The target was a BrnT family toxin from Pseudomonadota.

Target sequence: MKIEYNQAKNQANIEERGLSFDDVVLLDWDTALIAQDMRSHDEQRFIALASLGGRLHVACYTWRGEVRRVISFRKANKREVAIYEKAINE

Starting binder sequence: MKEKVEKILDKIFDKVKEFDKKTGGKIKSIDLDKFRELIRKYFLDGEEDIDSVLDYPMQRADDENLKEMFELMKIIKKGIEEGEKELKK

Folding the sequences together gives this model.
């Protein structure tokens, strides 16, 4: 899996959240729930709900060719966990 | 509780609007009414957290407005922390 990102955004994410965008490659993509953000901007965005180390996370990304450009990365909140759990039990 | 939250939001968004003027349009991708509603949900609902609130400006940060968006994120984070202290009195 190839990723890219803005270095200053990643540094801020490490400082504020303790999470590096580099860890997006370690997500469990096999069980991820991925939704396309259909709102209009210059490019289409995708939101993935996926586990890392037993904890659900949220990655927002777009495609730059075959490379995922990571826009944001954080732990999932309670609402997102509930959405994920409902989906995997159906 | 809702009245106190609205006063906290007023204080935060007075600062945000003042900052917006200084940026010359660099944070125009931020819908202020939508952002205020997101922060209201943070205070009133237990299902939103600070990281999800700050993701709104993070997702709209790019090379052309990165400094302004990070400063906006600092303003919001500090305002929320101050508001939380007010609610615990």
């Amino acid at each position: 899996m190839k990723i890219e990102y803005n270095q200053a955004k990643n540094q801020a994410n490490i400082e504020e959240r303790g999470l590096s965008f580099d860890d997006v490659v370690l997500l469990d993509w096999d069980t991820a729930l991925i939704a396309q953000d259909m709102r209009s901007h210059d490019e289409q965005r995708f939101i993935a709900l996926a586990s890392l180390g037993g904890r659900l996370h949220v990655a927002c990304y777009t495609w730059r060719g075959e490379v995922r450009r990571v826009i944001s990365f954080r732990k999932a909140n309670k609402r997102e966990v509930a959405i994920y759990e409902k989906a995997i039990n159906e | 509780m809702k009245e106190k939250v609205e006063k906290i939001l007023d204080k935060i968004f007075d600062k945000v609007k003042e900052f917006d003027k200084k940026t010359g349009g660099k944070i125009k991708s931020i819908d202020l009414d939508k952002f205020r509603e997101l922060i209201r949900k943070y205070f009133l609902d237990g299902e939103e957290d600070i990281d999800s609130v700050l993701d709104y400006p993070m997702q709209r940060a790019d090379d052309e407005n990165l400094k302004e968006m990070f400063e906006l994120m600092k303003i919001i984070k500090k305002g929320i922390e101050e508001g939380e202290k007010e609610l615990k009195k």

All structures and binding outcomes described here were computed, and none was measured in an experiment.

The first variant, Q59N, was expected to be a weaker binder than the starting design. In the binder's third helix, Gln59 had made a backbone hydrogen bond to the target's Arg45 and rested against its Cys60 and Ile71. Asparagine keeps the amide but is one carbon shorter, so it may have fallen short of that surface, although the variant could not be placed reliably enough to tell. The starting design remained the incumbent.

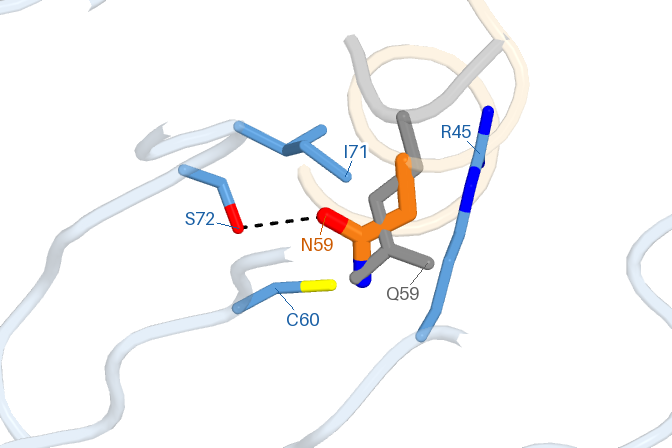
Q59N beside the target's Arg45, Cys60, Ile71 and Ser72, with the old side chain in gray, the new one in orange and target residues in blue. Each close-up shows one of several predicted models, with close polar atoms joined by dashes; the text follows the consensus of the predictions, so the two can differ.

L54M was predicted to be beneficial. This position in the third helix only grazed the target's Arg17, whether it held leucine or methionine, so its own contacts did not explain the gain. Elsewhere, binder Gln59 acquired a hydrogen bond to the target's Ser72, perhaps because the more flexible methionine let the helix settle differently. The variant became the incumbent, and Met54 was carried forward.

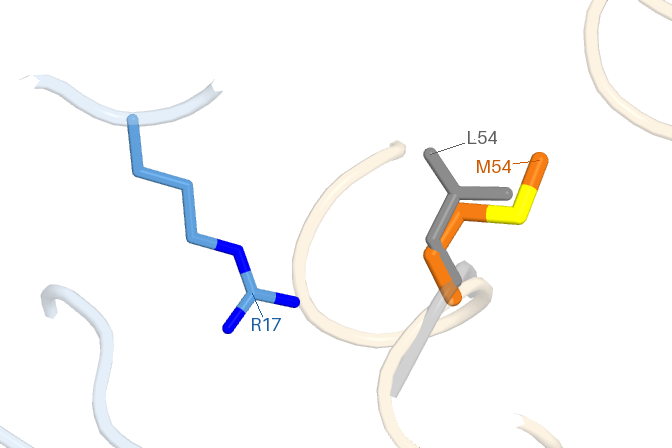
L54M with the target's Arg17.

With D49N and M58E together, the modelled interaction got much weaker. In a binder loop, Asn49 lay against the target's Asn77, which Asp49 had only brushed. In the third helix, Glu58 kept the backbone hydrogen bond to target Lys9 but gave up methionine's packing against it, instead touching Ser72 and forming a salt bridge with Arg17.

Meanwhile, binder Asp55 lost its own bridge to that arginine, and binder Gln59 lost its bond to target Ser72. The new acid may have displaced an existing charge pair, but the effects of the two edits could not be separated. Neither was kept.

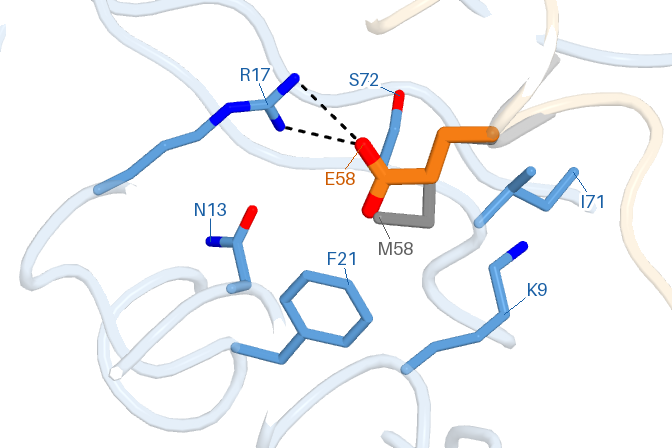
M58E among the target's Lys9, Asn13, Arg17, Phe21, Ile71 and Ser72.

The pairing of S52V and Q59E, both in the third helix, was expected to hurt. Valine lacks the hydroxyl of Ser52, and the hydrogen bond to the target's Asn77 gave way to glancing contact with Arg74 and Asn77. Glu59 retained the bonds to target Arg45 and Ser72 and the packing on Ile71, but no longer lay against Cys60. Binder Glu47, Glu48 and Asp55 also lost contacts with target Arg79, Asn77 and Ser72, respectively. Either edit could have been responsible, and both were dropped.

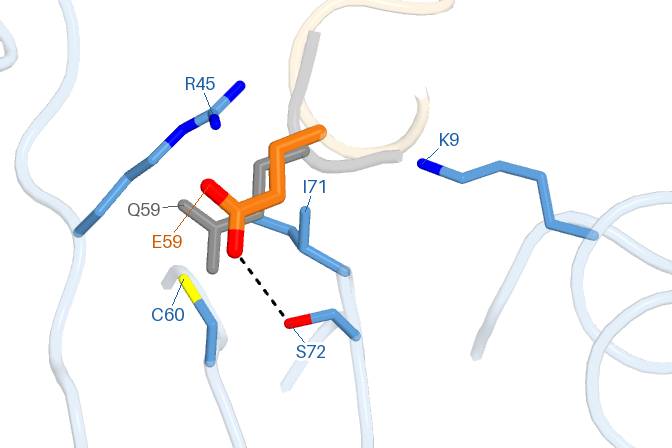
Q59E with the target's Lys9, Arg45, Cys60, Ile71 and Ser72.

S52E was predicted to be deleterious. Like serine, the glutamate hydrogen-bonded to the target's Asn77, and it added packing on Arg74 and a salt bridge with Arg79. However, it also came close to the like charge of target Glu80, while binder Glu47 lost its packing on Arg79 and binder Glu48 its bond to Asn77. Repulsion and disturbed neighbours plausibly outweighed the new bridge, so Ser52 stayed.

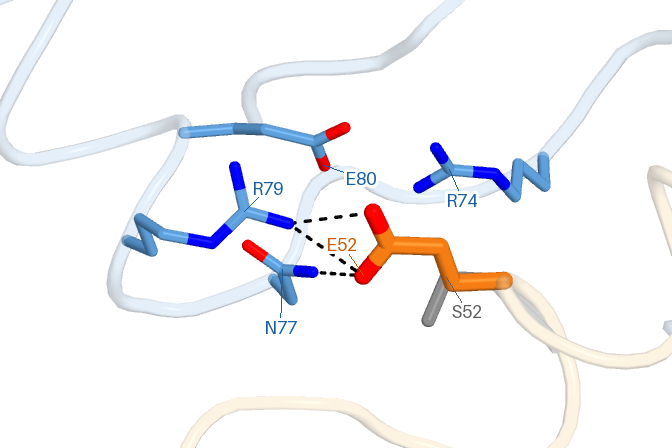
S52E near the target's Arg74, Asn77, Arg79 and Glu80.

A variant carrying M58K and F70Y was expected to be a much weaker binder. In the incumbent, Met58 lay against the target's Lys9, while Phe70, in the fourth helix, covered target Ala8, Lys9 and Ala12. No dependable arrangement emerged for the new complex. Lysine may have been repelled by the target's Lys9 and Arg17, and tyrosine's hydroxyl may have suited the alanine surface poorly, but this variant isolated neither effect. The incumbent stood.

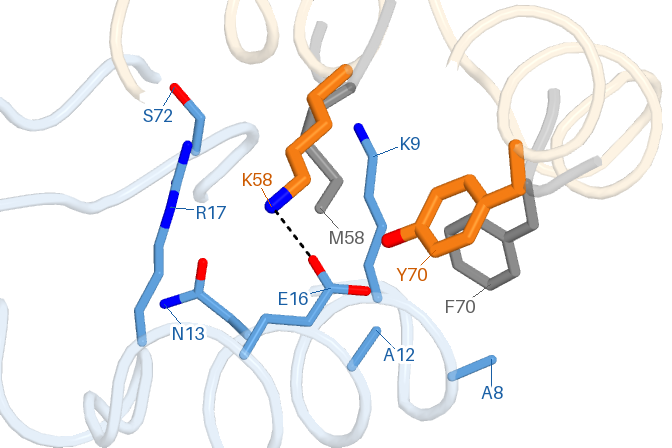
M58K and F70Y with the target's Ala8, Lys9, Ala12, Asn13, Glu16, Arg17 and Ser72.

Combining S52A with K77Y made the modelled interaction far weaker. Binder Ser52 had hydrogen-bonded to the target's Asn77, and binder Lys77, in the fourth helix, had formed a salt bridge with the target's Glu16. Alanine has no hydroxyl and tyrosine no positive charge, so two polar links were probably removed at once. The binding geometry was too uncertain to show which mattered more, and both edits were discarded.

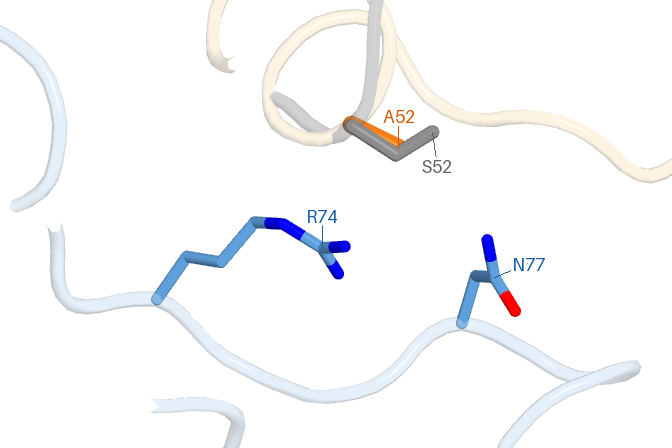
S52A beside the target's Arg74 and Asn77.

S52D with A61Y was predicted to be strongly deleterious. The first edit put a charge on the serine site facing the target's Asn77. The second put a large ring in the loop after the third helix, where Ala61 had nestled against target Lys9. Either the charge or the bulk might have disrupted the fit, but there was no trustworthy placement from which to judge. Neither edit was retained.

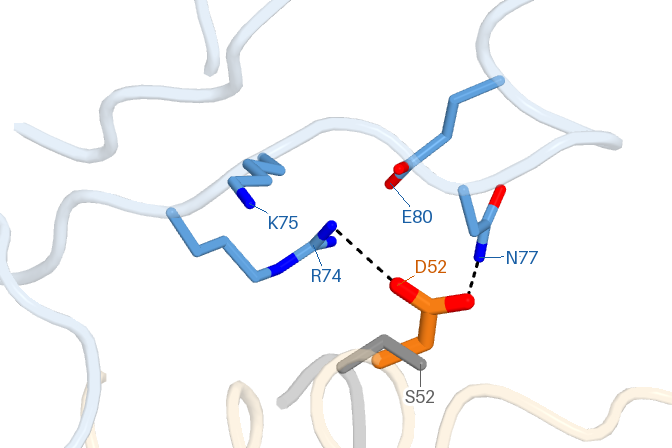
S52D with the target's Arg74, Lys75, Asn77 and Glu80.

F70Y alone was expected to hurt badly. Where phenylalanine had packed on the target's Ala8, Lys9 and Ala12, tyrosine merely skimmed them. Binder Arg60 gained contacts with target Asp37 and Arg39, and binder Ala61 a backbone bond to Arg45. However, binder Gln59 came away from target Ile71 and Ser72, and binder Lys77 lost its bridge to Glu16.

The extra hydroxyl seemed to have shifted the binder off a snug, largely nonpolar patch. This edit could also have accounted for the earlier loss alongside M58K, without clearing that lysine. Phe70 remained.

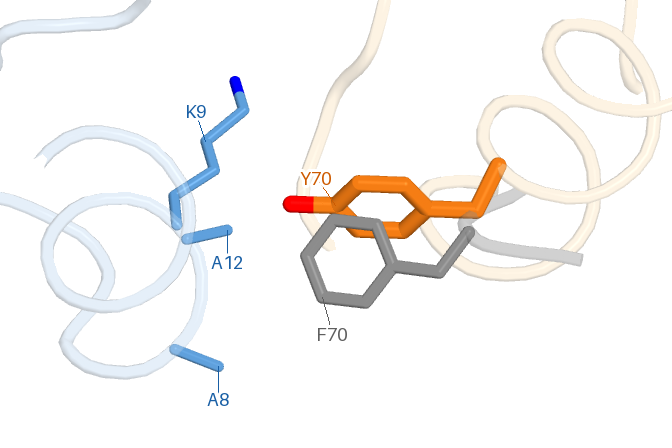
F70Y at the target's Ala8, Lys9 and Ala12.

For F70W, the modelled interaction got far weaker. Tryptophan is still largely hydrophobic, but its double ring is bigger than the phenyl group that had lain on the target's Ala8, Lys9 and Ala12. The variant yielded no reliable binding geometry, so a lack of room against this target helix was only an inference. The edit was set aside.

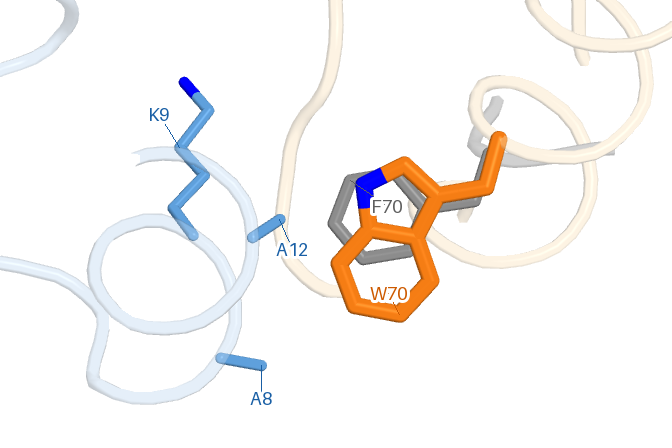
F70W with the target's Ala8, Lys9 and Ala12.

F70K was expected to give a much weaker binder. Of phenylalanine's three target partners, lysine kept just a faint contact with Ala12. Binder Gln59 and Lys77 lost their links to target Ser72 and Glu16, and binder Arg60 moved near the like charge of target Arg45. A positive side chain was probably a poor match for two alanines and a lysine. The incumbent was unchanged.

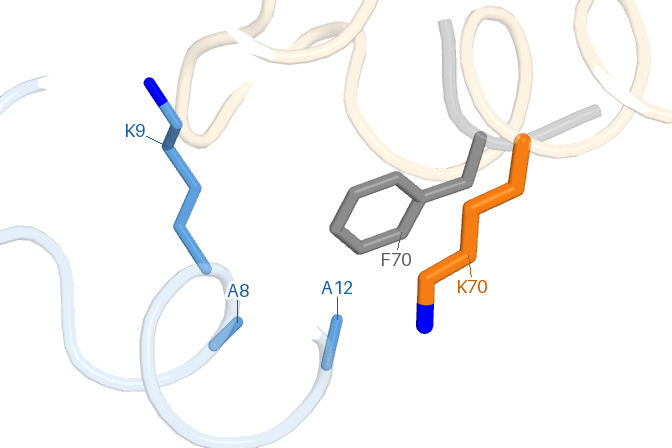
F70K against the target's Ala8, Lys9 and Ala12.

On its own, S52D was predicted to be highly deleterious, so A61Y was not needed to explain the earlier loss. Serine's hydrogen bond to the target's Asn77 had no clear replacement, because the variant could not be positioned with confidence. Together with S52E, this suggested that the site disfavored negative charge despite the target's nearby Arg74. Serine was kept.

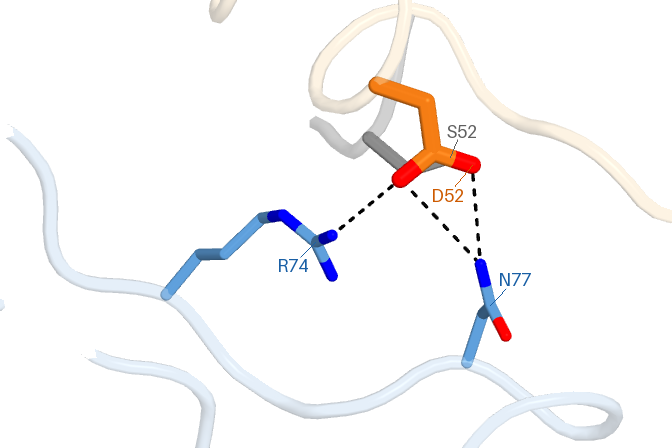
S52D next to the target's Arg74 and Asn77.

L38Y was predicted to be neutral. Neither leucine nor tyrosine at this position in the second helix made consistent contact with the target, which probably explained the tolerance. Binder Lys34 was no longer near the like charge of target Arg39, but this brought no evident benefit. The edit was not carried forward.

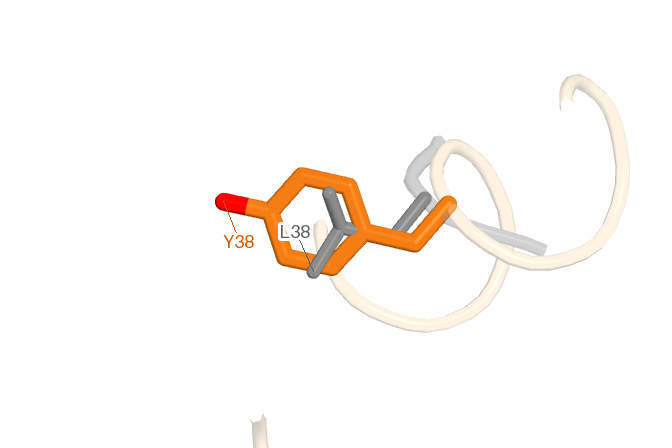
L38Y, with no target residue near enough to be drawn.

D51K was expected to hurt severely. In the third helix, Asp51 had made both a salt bridge and a backbone hydrogen bond with the target's Arg17, and had packed against Arg17 and Arg74. The variant had no dependable placement, but reversing the charge beside two arginines would be expected to turn attraction into repulsion. Asp51 stayed.

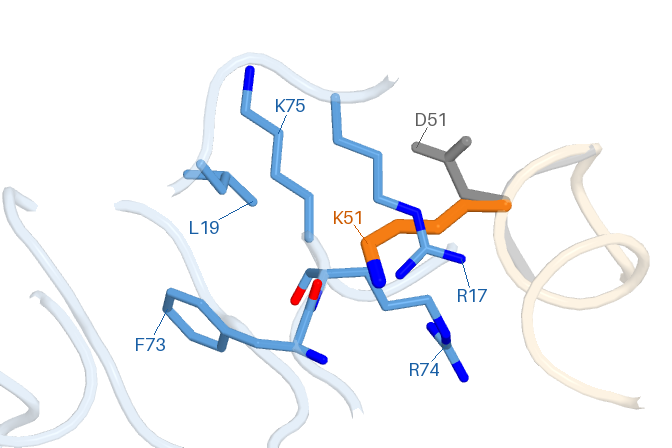
D51K laid onto the earlier design's pose, with the target's Arg17, Leu19, Phe73, Arg74 and Lys75.

R60K and D63E together left the modelled interaction much weaker, although both preserved charge. In the third helix, Arg60 had sat near the like charge of the target's Arg39, which Lys60 hardly reached. In the following loop, Asp63 had hydrogen-bonded to target Asn6, whereas the longer Glu63 only brushed Asn6 and Arg69. The lost bond may have contributed, but these contacts did not fully explain so large a drop, and neither edit was isolated. Both were dropped.

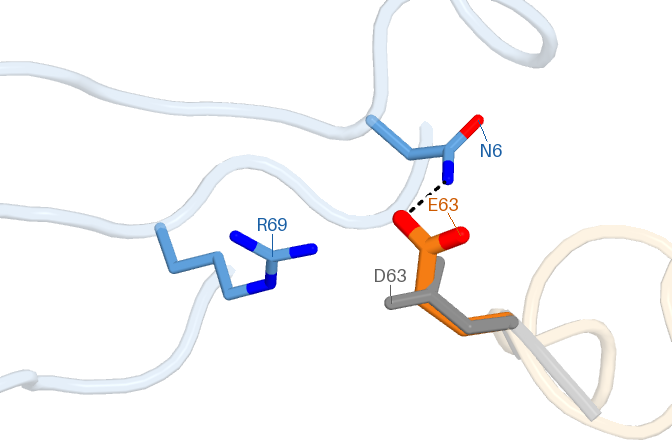
D63E with the target's Asn6 and Arg69.

The variant with L66V and F70L, both in the fourth helix, was expected to be a much stronger binder. Val66 packed on the target's Asn6 as well as Lys9, which Leu66 had already touched. Leu70 kept phenylalanine's packing on target Ala8 and Ala12 while giving up Lys9. Binder Met58 gained packing on target Ser72, and binder Asp62 and Asp63 both formed salt bridges with Arg69. Binder Glu47 lost its packing on target Arg79, and Glu48 its bond to Asn77.

Two smaller nonpolar side chains may have let the helix and its preceding loop seat more closely, although the gain could not be assigned to either edit alone. Both were kept, making this variant the incumbent.

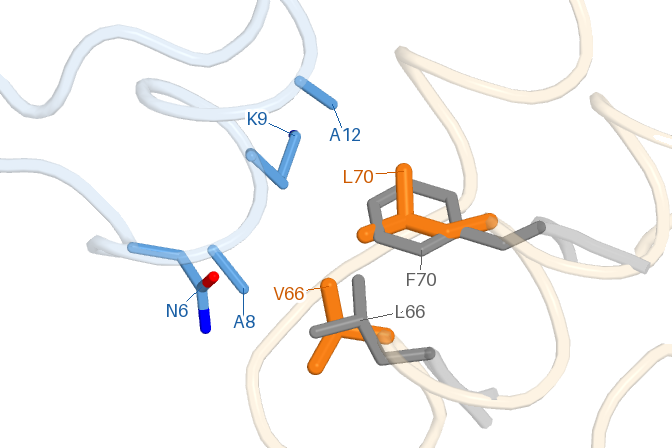
F70L and L66V with the target's Asn6, Ala8, Lys9 and Ala12.

The best design overall carried L54M, L66V and F70L. It was expected to be a much stronger binder than the starting design, and its interface was predicted with confidence.

Final binder sequence: MKEKVEKILDKIFDKVKEFDKKTGGKIKSIDLDKFRELIRKYFLDGEEDIDSVMDYPMQRADDENVKEMLELMKIIKKGIEEGEKELKK

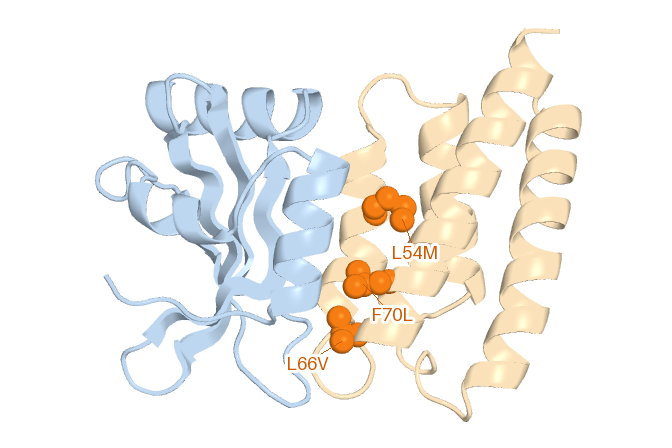
The whole final complex, with the target in pale blue, the binder in pale orange and the side chains that differ from the start as orange spheres.

The predictions favored a binder that met this target's arginines with well-placed acids: Asp51 and Asp55 at target Arg17 and Arg74, Glu48 at Arg79, Asp62 at Arg64 and Arg69, and Asp63 at Arg69 and Asn6. Binder Lys77 supplied the opposite charge for target Glu16. Among neutral polar residues, they favored a small hydroxyl at position 52 for target Asn77, and the reach of glutamine at 59 for Cys60, Ile71 and Ser72.

Against the target helix bearing Ala8, Lys9 and Ala12, the best design used nonpolar side chains: Met58, Ala61 and the compact Val66 and Leu70 pair. Methionine was also favored at the peripheral position 54. The predictions argued against lysine at 51, acids at 52, a shorter amide at 59, and larger, more polar or positively charged replacements for phenylalanine at 70. Charges at 58 were disfavored only in combination with other edits, and a new salt bridge was no assurance of a predicted gain when existing contacts were lost with it.